# Tuning a nanobody against a bacterial DUF1778 protein

The starting design is a nanobody that sits against helices and neighboring loops of its target, a bacterial DUF1778 domain-containing protein.

Target sequence: MATTVNFTGAVDRDLLKRAKIIAAKTDTSVNALFNAELRHLVETFEAAEATGNQNYRRLLDFSLGRLAGDEAMRALGIDSEEDLFLLMAQAHLPMPRLPDAVTGDMVEQLKSLAG

Starting nanobody: QVQLQESGGGLVQAGGSLRLSCAASGGTISNFDMAWFRQAPGKAREFAAGISAGDGSTDYEDSVKGRFTISRDNAKNTMYLQMNSLKPEDTAVYYCAALLQVFYIPLSELRNARYWGKGTQVTVSS

Numbering runs sequentially along each chain, not by an antibody scheme. All structures and binding effects here are computed predictions rather than measurements.

The binder's CDR3 loop lays L100, V102 and F103 on a largely hydrophobic surface that includes target Y56, L59, L76 and L87. Binder Q101 hydrogen-bonds to target N53, and binder Y115 to target D83, while CDR1 bonds to the target backbone at L76 and G77. Each variant is compared with the reference, the best design so far.

## 1. Y104I

Problem: Binder Y104, in CDR3, only grazes target T51. What does isoleucine do there?

Solution: Y104I ranks about the same and is not kept. Isoleucine rests against target A50 and T51, and binder R114 gains a salt bridge to target E82, without a clear predicted benefit.

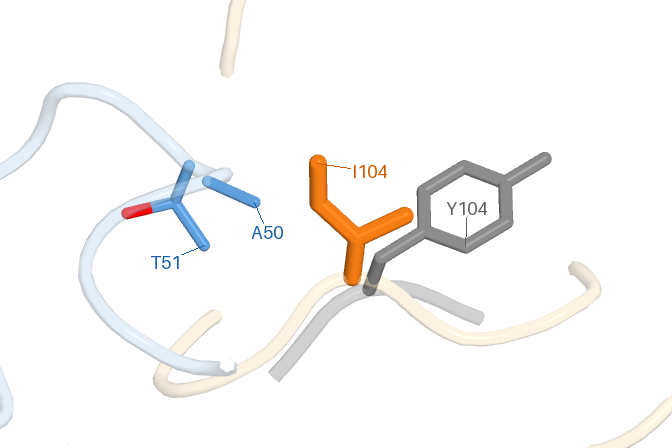
Y104I beside target A50 and T51, with the old side chain gray, the new one orange and target residues blue. In every panel, a dashed line is a polar contact in that particular model; the discussion ignores those that don't recur across predictions.

## 2. F32L

Problem: Binder F32, in CDR1, brushes target G77 and I78. How does leucine compare?

Solution: F32L is computed to be unfavorable and is dropped. The variant cannot be placed reliably, and the ring's faint contacts do not explain why.

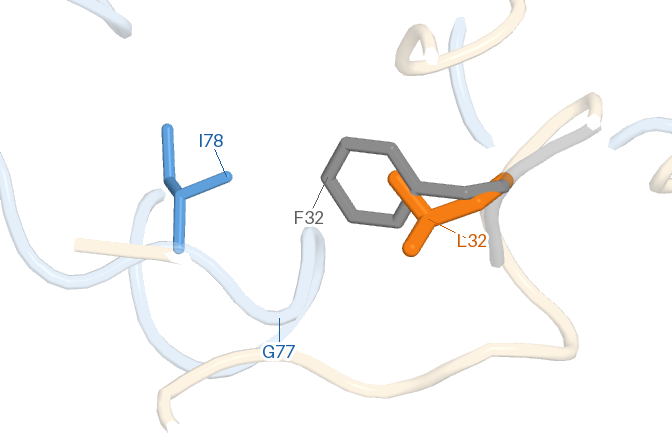
F32L with target G77 and I78.

## 3. Y115R

Problem: Binder Y115 lies against target D83 and hydrogen-bonds to it. What happens with positively charged arginine?

Solution: Predicted binding is weaker for Y115R, so tyrosine stays. No dependable pose emerges, suggesting that an opposite charge alone cannot replace tyrosine's fit against the aspartate.

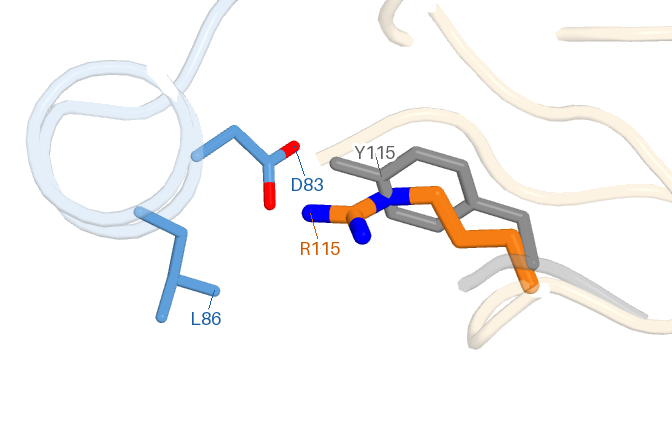
Y115R laid onto the earlier design's pose, with target D83 and L86.

## 4. F32S

Problem: What if binder F32 becomes a small, polar serine?

Solution: F32S is predicted to be tolerated, leaving the reference unchanged. Serine makes no lasting target contact, and CDR1 loses its hydrogen bonds to target L76 and G77. New CDR3 packing may compensate, though why serine fares better than leucine is unclear.

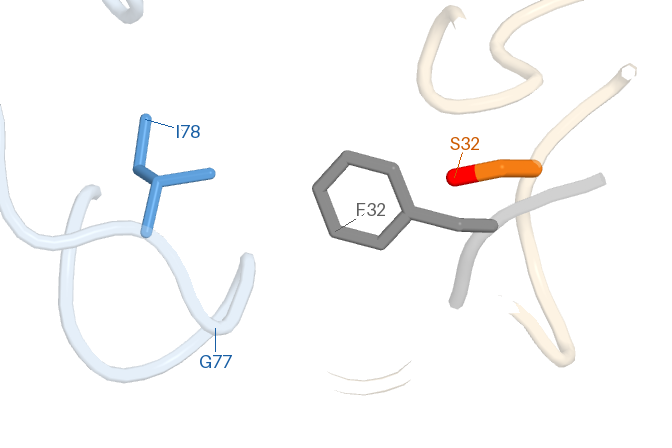
F32S near target G77 and I78.

## 5. Y115A

Problem: What follows from trimming binder Y115 to alanine?

Solution: Y115A ranks lower and is set aside. Its placement is uncertain, plausibly because a methyl group offers target D83 neither a broad ring nor a hydrogen bond.

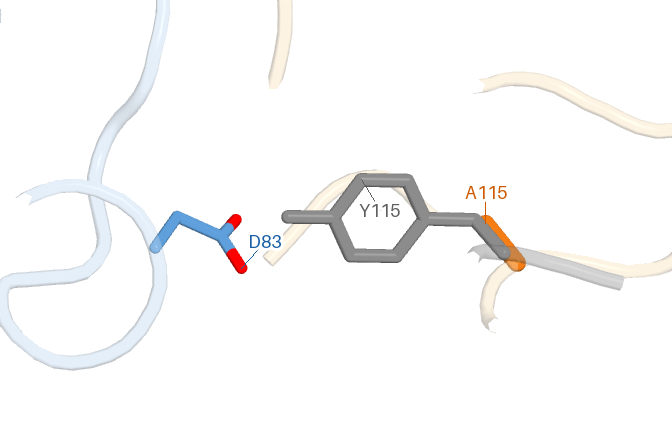
Y115A with target D83.

## 6. G26K

Problem: Binder G26, in CDR1, skims target G77, I78 and D79. How does lysine fare near that acidic residue?

Solution: G26K ranks level with the reference, which stands. Lysine only brushes target D79 and forms no salt bridge, so the added charge appears to contribute little.

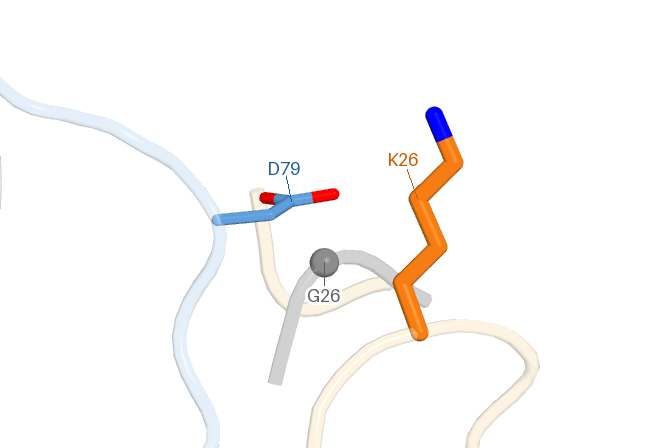
G26K beside target D79.

## 7. L100I

Problem: Binder L100 nestles against target N55, L76 and L87. Does its isomer isoleucine behave differently?

Solution: L100I leaves predicted binding about the same and is not adopted. It retains target N55 and L87 and trades L76 for I78, apparently an even exchange of hydrophobic contact.

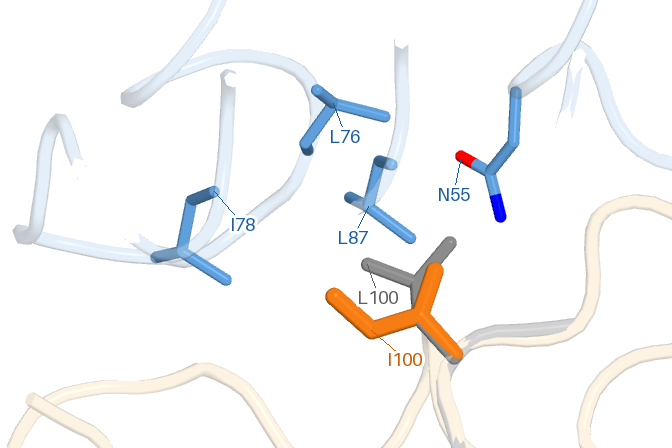
L100I among target N55, L76, I78 and L87.

## 8. V102L

Problem: Binder V102 meets target Y56 and L59. What does the longer leucine change?

Solution: V102L ranks better and becomes the reference. Leucine keeps target L59 and contacts N55 in place of Y56. Nearby, binder F103 exchanges target A91 for A47, and binder Y104 settles against target A50 and T51. The extra reach may seat the loop more snugly.

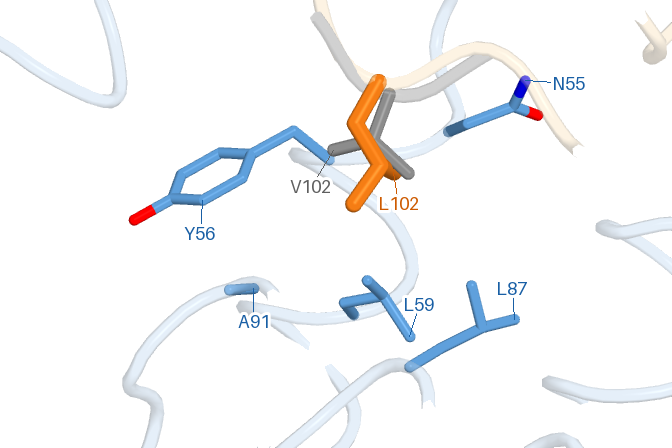
V102L with target N55, Y56, L59, L87 and A91.

## 9. L100Y

Problem: With L102 in place, what happens when binder L100 becomes a larger, aromatic tyrosine?

Solution: Predicted binding is stronger, and L100Y is carried forward. Tyrosine retains target N55, L76 and L87 and adds I78. It hydrogen-bonds to target N55 and the L76 backbone, while its own backbone bonds to target Q90. Although binder Q101 loses its backbone bond to N55, the ring probably fills this partly hydrophobic site more fully.

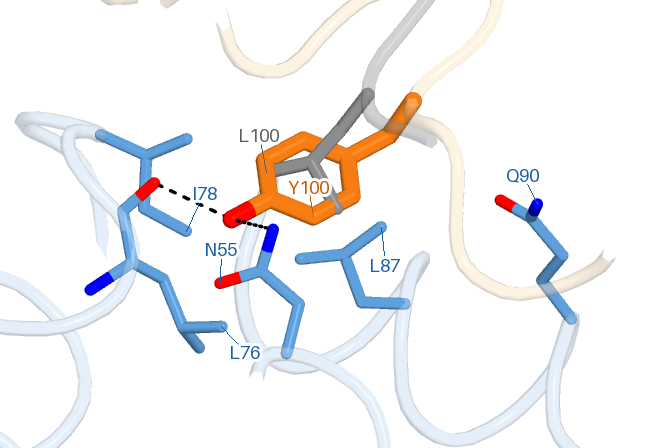
L100Y among target N55, L76, I78, L87 and Q90.

## 10. Y100A

Problem: How does the binder respond to alanine in place of Y100?

Solution: Y100A ranks far worse and is discarded. The complex has no trustworthy pose. Alanine is presumably too short to span target L76, I78 and L87 as tyrosine does.

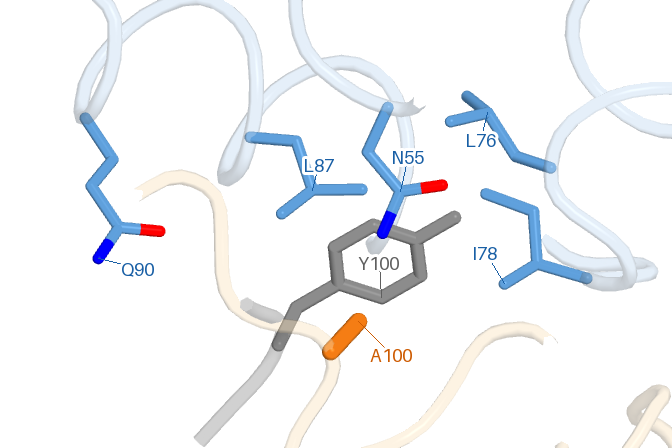
Y100A with target N55, L76, I78, L87 and Q90.

## 11. L99E

Problem: Binder L99, in CDR3, hardly reaches target Q90. What does glutamate do?

Solution: L99E is computed to be roughly neutral, so leucine remains. Glutamate hydrogen-bonds to target Q90, but binder Y100 loses its backbone bond to that residue, and the changes may cancel.

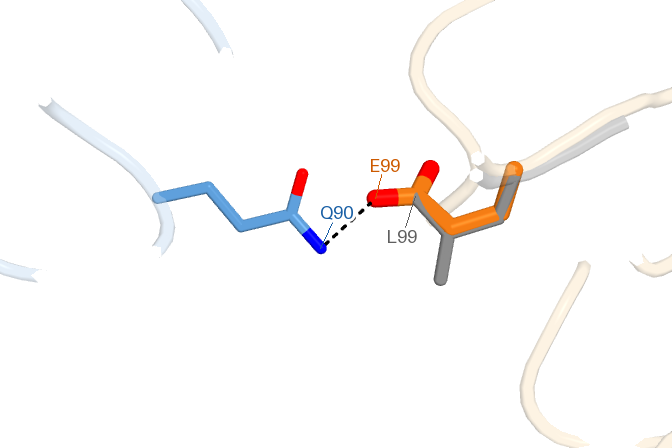
L99E beside target Q90.

## 12. T28K

Problem: Binder T28, in CDR1, shares a backbone hydrogen bond with target G77. What is the effect of lysine?

Solution: T28K is predicted to be tolerated but is not retained. The bond survives, as it needs no particular side chain, and added packing against G77 seems to matter little.

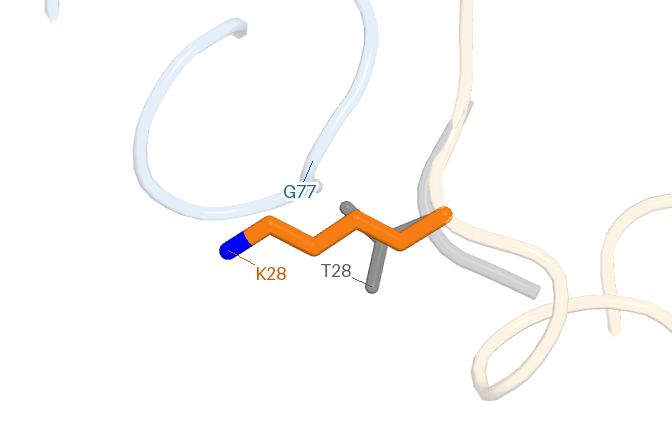
T28K with target G77.

## 13. Y115S

Problem: Serine carries a hydroxyl, like tyrosine. How does it fare at binder position 115?

Solution: Y115S is predicted to be damaging and is rejected. Serine makes no steady contact, probably being too short to reach target D83. Backbone bonds from binder Q1 and G26 to target D79 also disappear, and Q1 replaces binder V2 in bonding to D83.

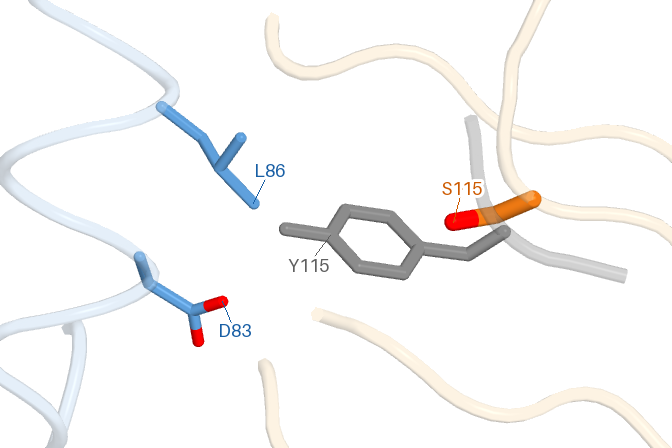
Y115S near target D83 and L86.

## 14. Q101E

Problem: What happens when the amide of binder Q101 becomes an acid?

Solution: Q101E ranks about equally, and glutamine stays. The similarly shaped glutamate still lies against target T51 and hydrogen-bonds to N53, suggesting that either polar group serves.

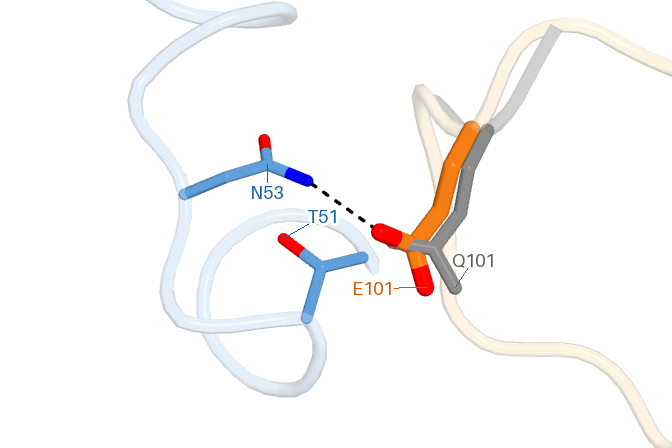
Q101E with target T51 and N53.

## 15. L102P

Problem: In the reference, binder L102 touches target N55, L59, Q90 and A91. What does proline do here?

Solution: L102P is computed to be strongly unfavorable and is dropped. No reliable pose is found. Proline lacks leucine's reach and restricts the backbone, either of which could unsettle CDR3.

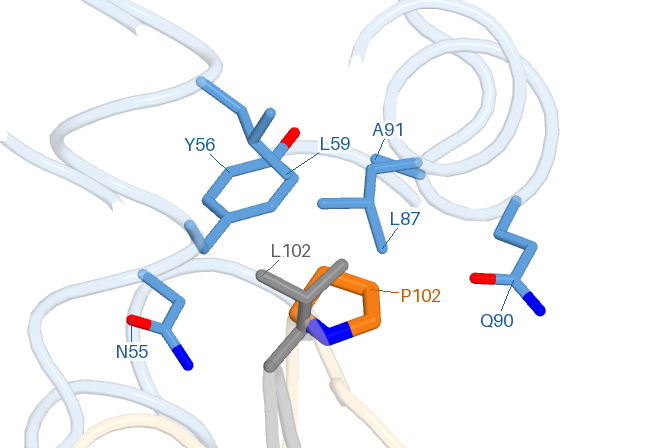
L102P among target N55, Y56, L59, L87, Q90 and A91.

## 16. L102N

Problem: Asparagine is close to leucine in size, but polar. How does it compare at binder position 102?

Solution: Predicted binding is far weaker for L102N, so leucine stays. With its placement uncertain, the likely explanation is the cost of burying an amide beside target L59 and A91.

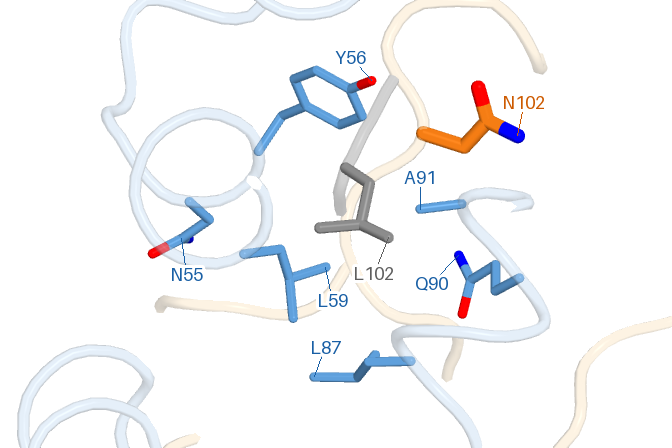
L102N laid onto the earlier design's pose, with target N55, Y56, L59, L87, Q90 and A91.

## 17. Y100F

Problem: What happens when binder Y100 loses its hydroxyl to become phenylalanine?

Solution: Y100F ranks about the same, and tyrosine is retained. The side-chain hydrogen bonds and the contact with target I78 go, but the ring still meets target N55, L76 and L87. This suggests that tyrosine's advantage over leucine comes mostly from the ring.

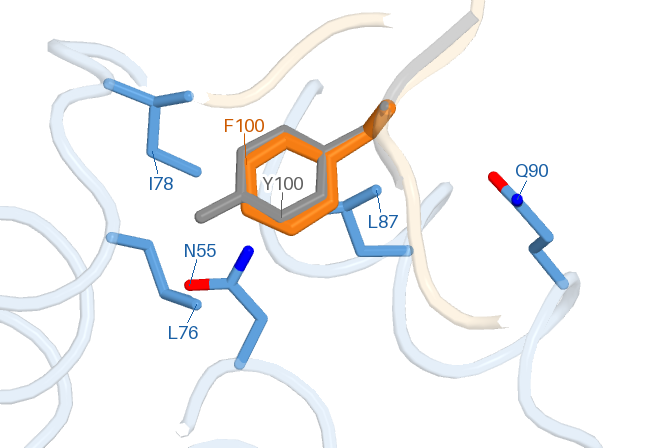
Y100F with target N55, L76, I78, L87 and Q90.

## 18. Y104I

Problem: Binder Y104 now grazes target A47 and T51. What does isoleucine do alongside Y100 and L102?

Solution: Y104I is predicted to be advantageous here and is kept. Isoleucine lies against target A50 and T51, small residues that may suit a compact hydrophobic partner. It makes those same contacts in variant 1 without benefit, so the gain seems to depend on the surrounding loop.

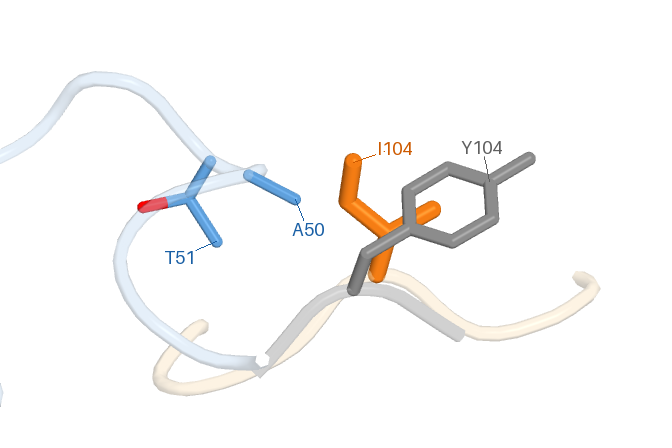
Y104I beside target A50 and T51.

## What the predictions favor

The best design is L100Y/V102L/Y104I. It ranks far better than the start, and its interface is predicted with moderate confidence.

Final nanobody: QVQLQESGGGLVQAGGSLRLSCAASGGTISNFDMAWFRQAPGKAREFAAGISAGDGSTDYEDSVKGRFTISRDNAKNTMYLQMNSLKPEDTAVYYCAALYQLFIIPLSELRNARYWGKGTQVTVSS

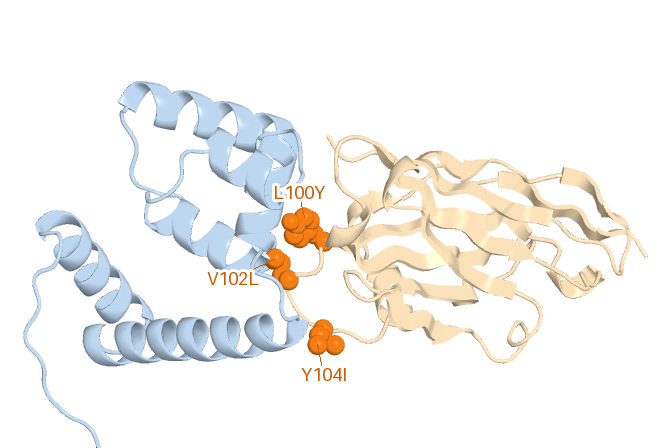
The whole final complex, with the target pale blue, the binder pale orange and the L100Y/V102L/Y104I side chains as orange spheres.

The predictions favor an interface carried by a largely hydrophobic CDR3. Binder position 100 prefers an aromatic ring against target N55, L76 and L87, and position 102 prefers leucine beside target L59. With Y100 and L102 present, isoleucine suits position 104. Binder Y115, facing target D83, outranks every replacement tried. Binder F103 covers target T44, A47, A48 and Y56, though no variant tests it.

Adding charge at binder positions 26, 28, 99 or 101 makes little predicted difference. The changes to avoid are leucine at 32, arginine or small residues at 115 and, above all, alanine at 100 and proline or asparagine at 102.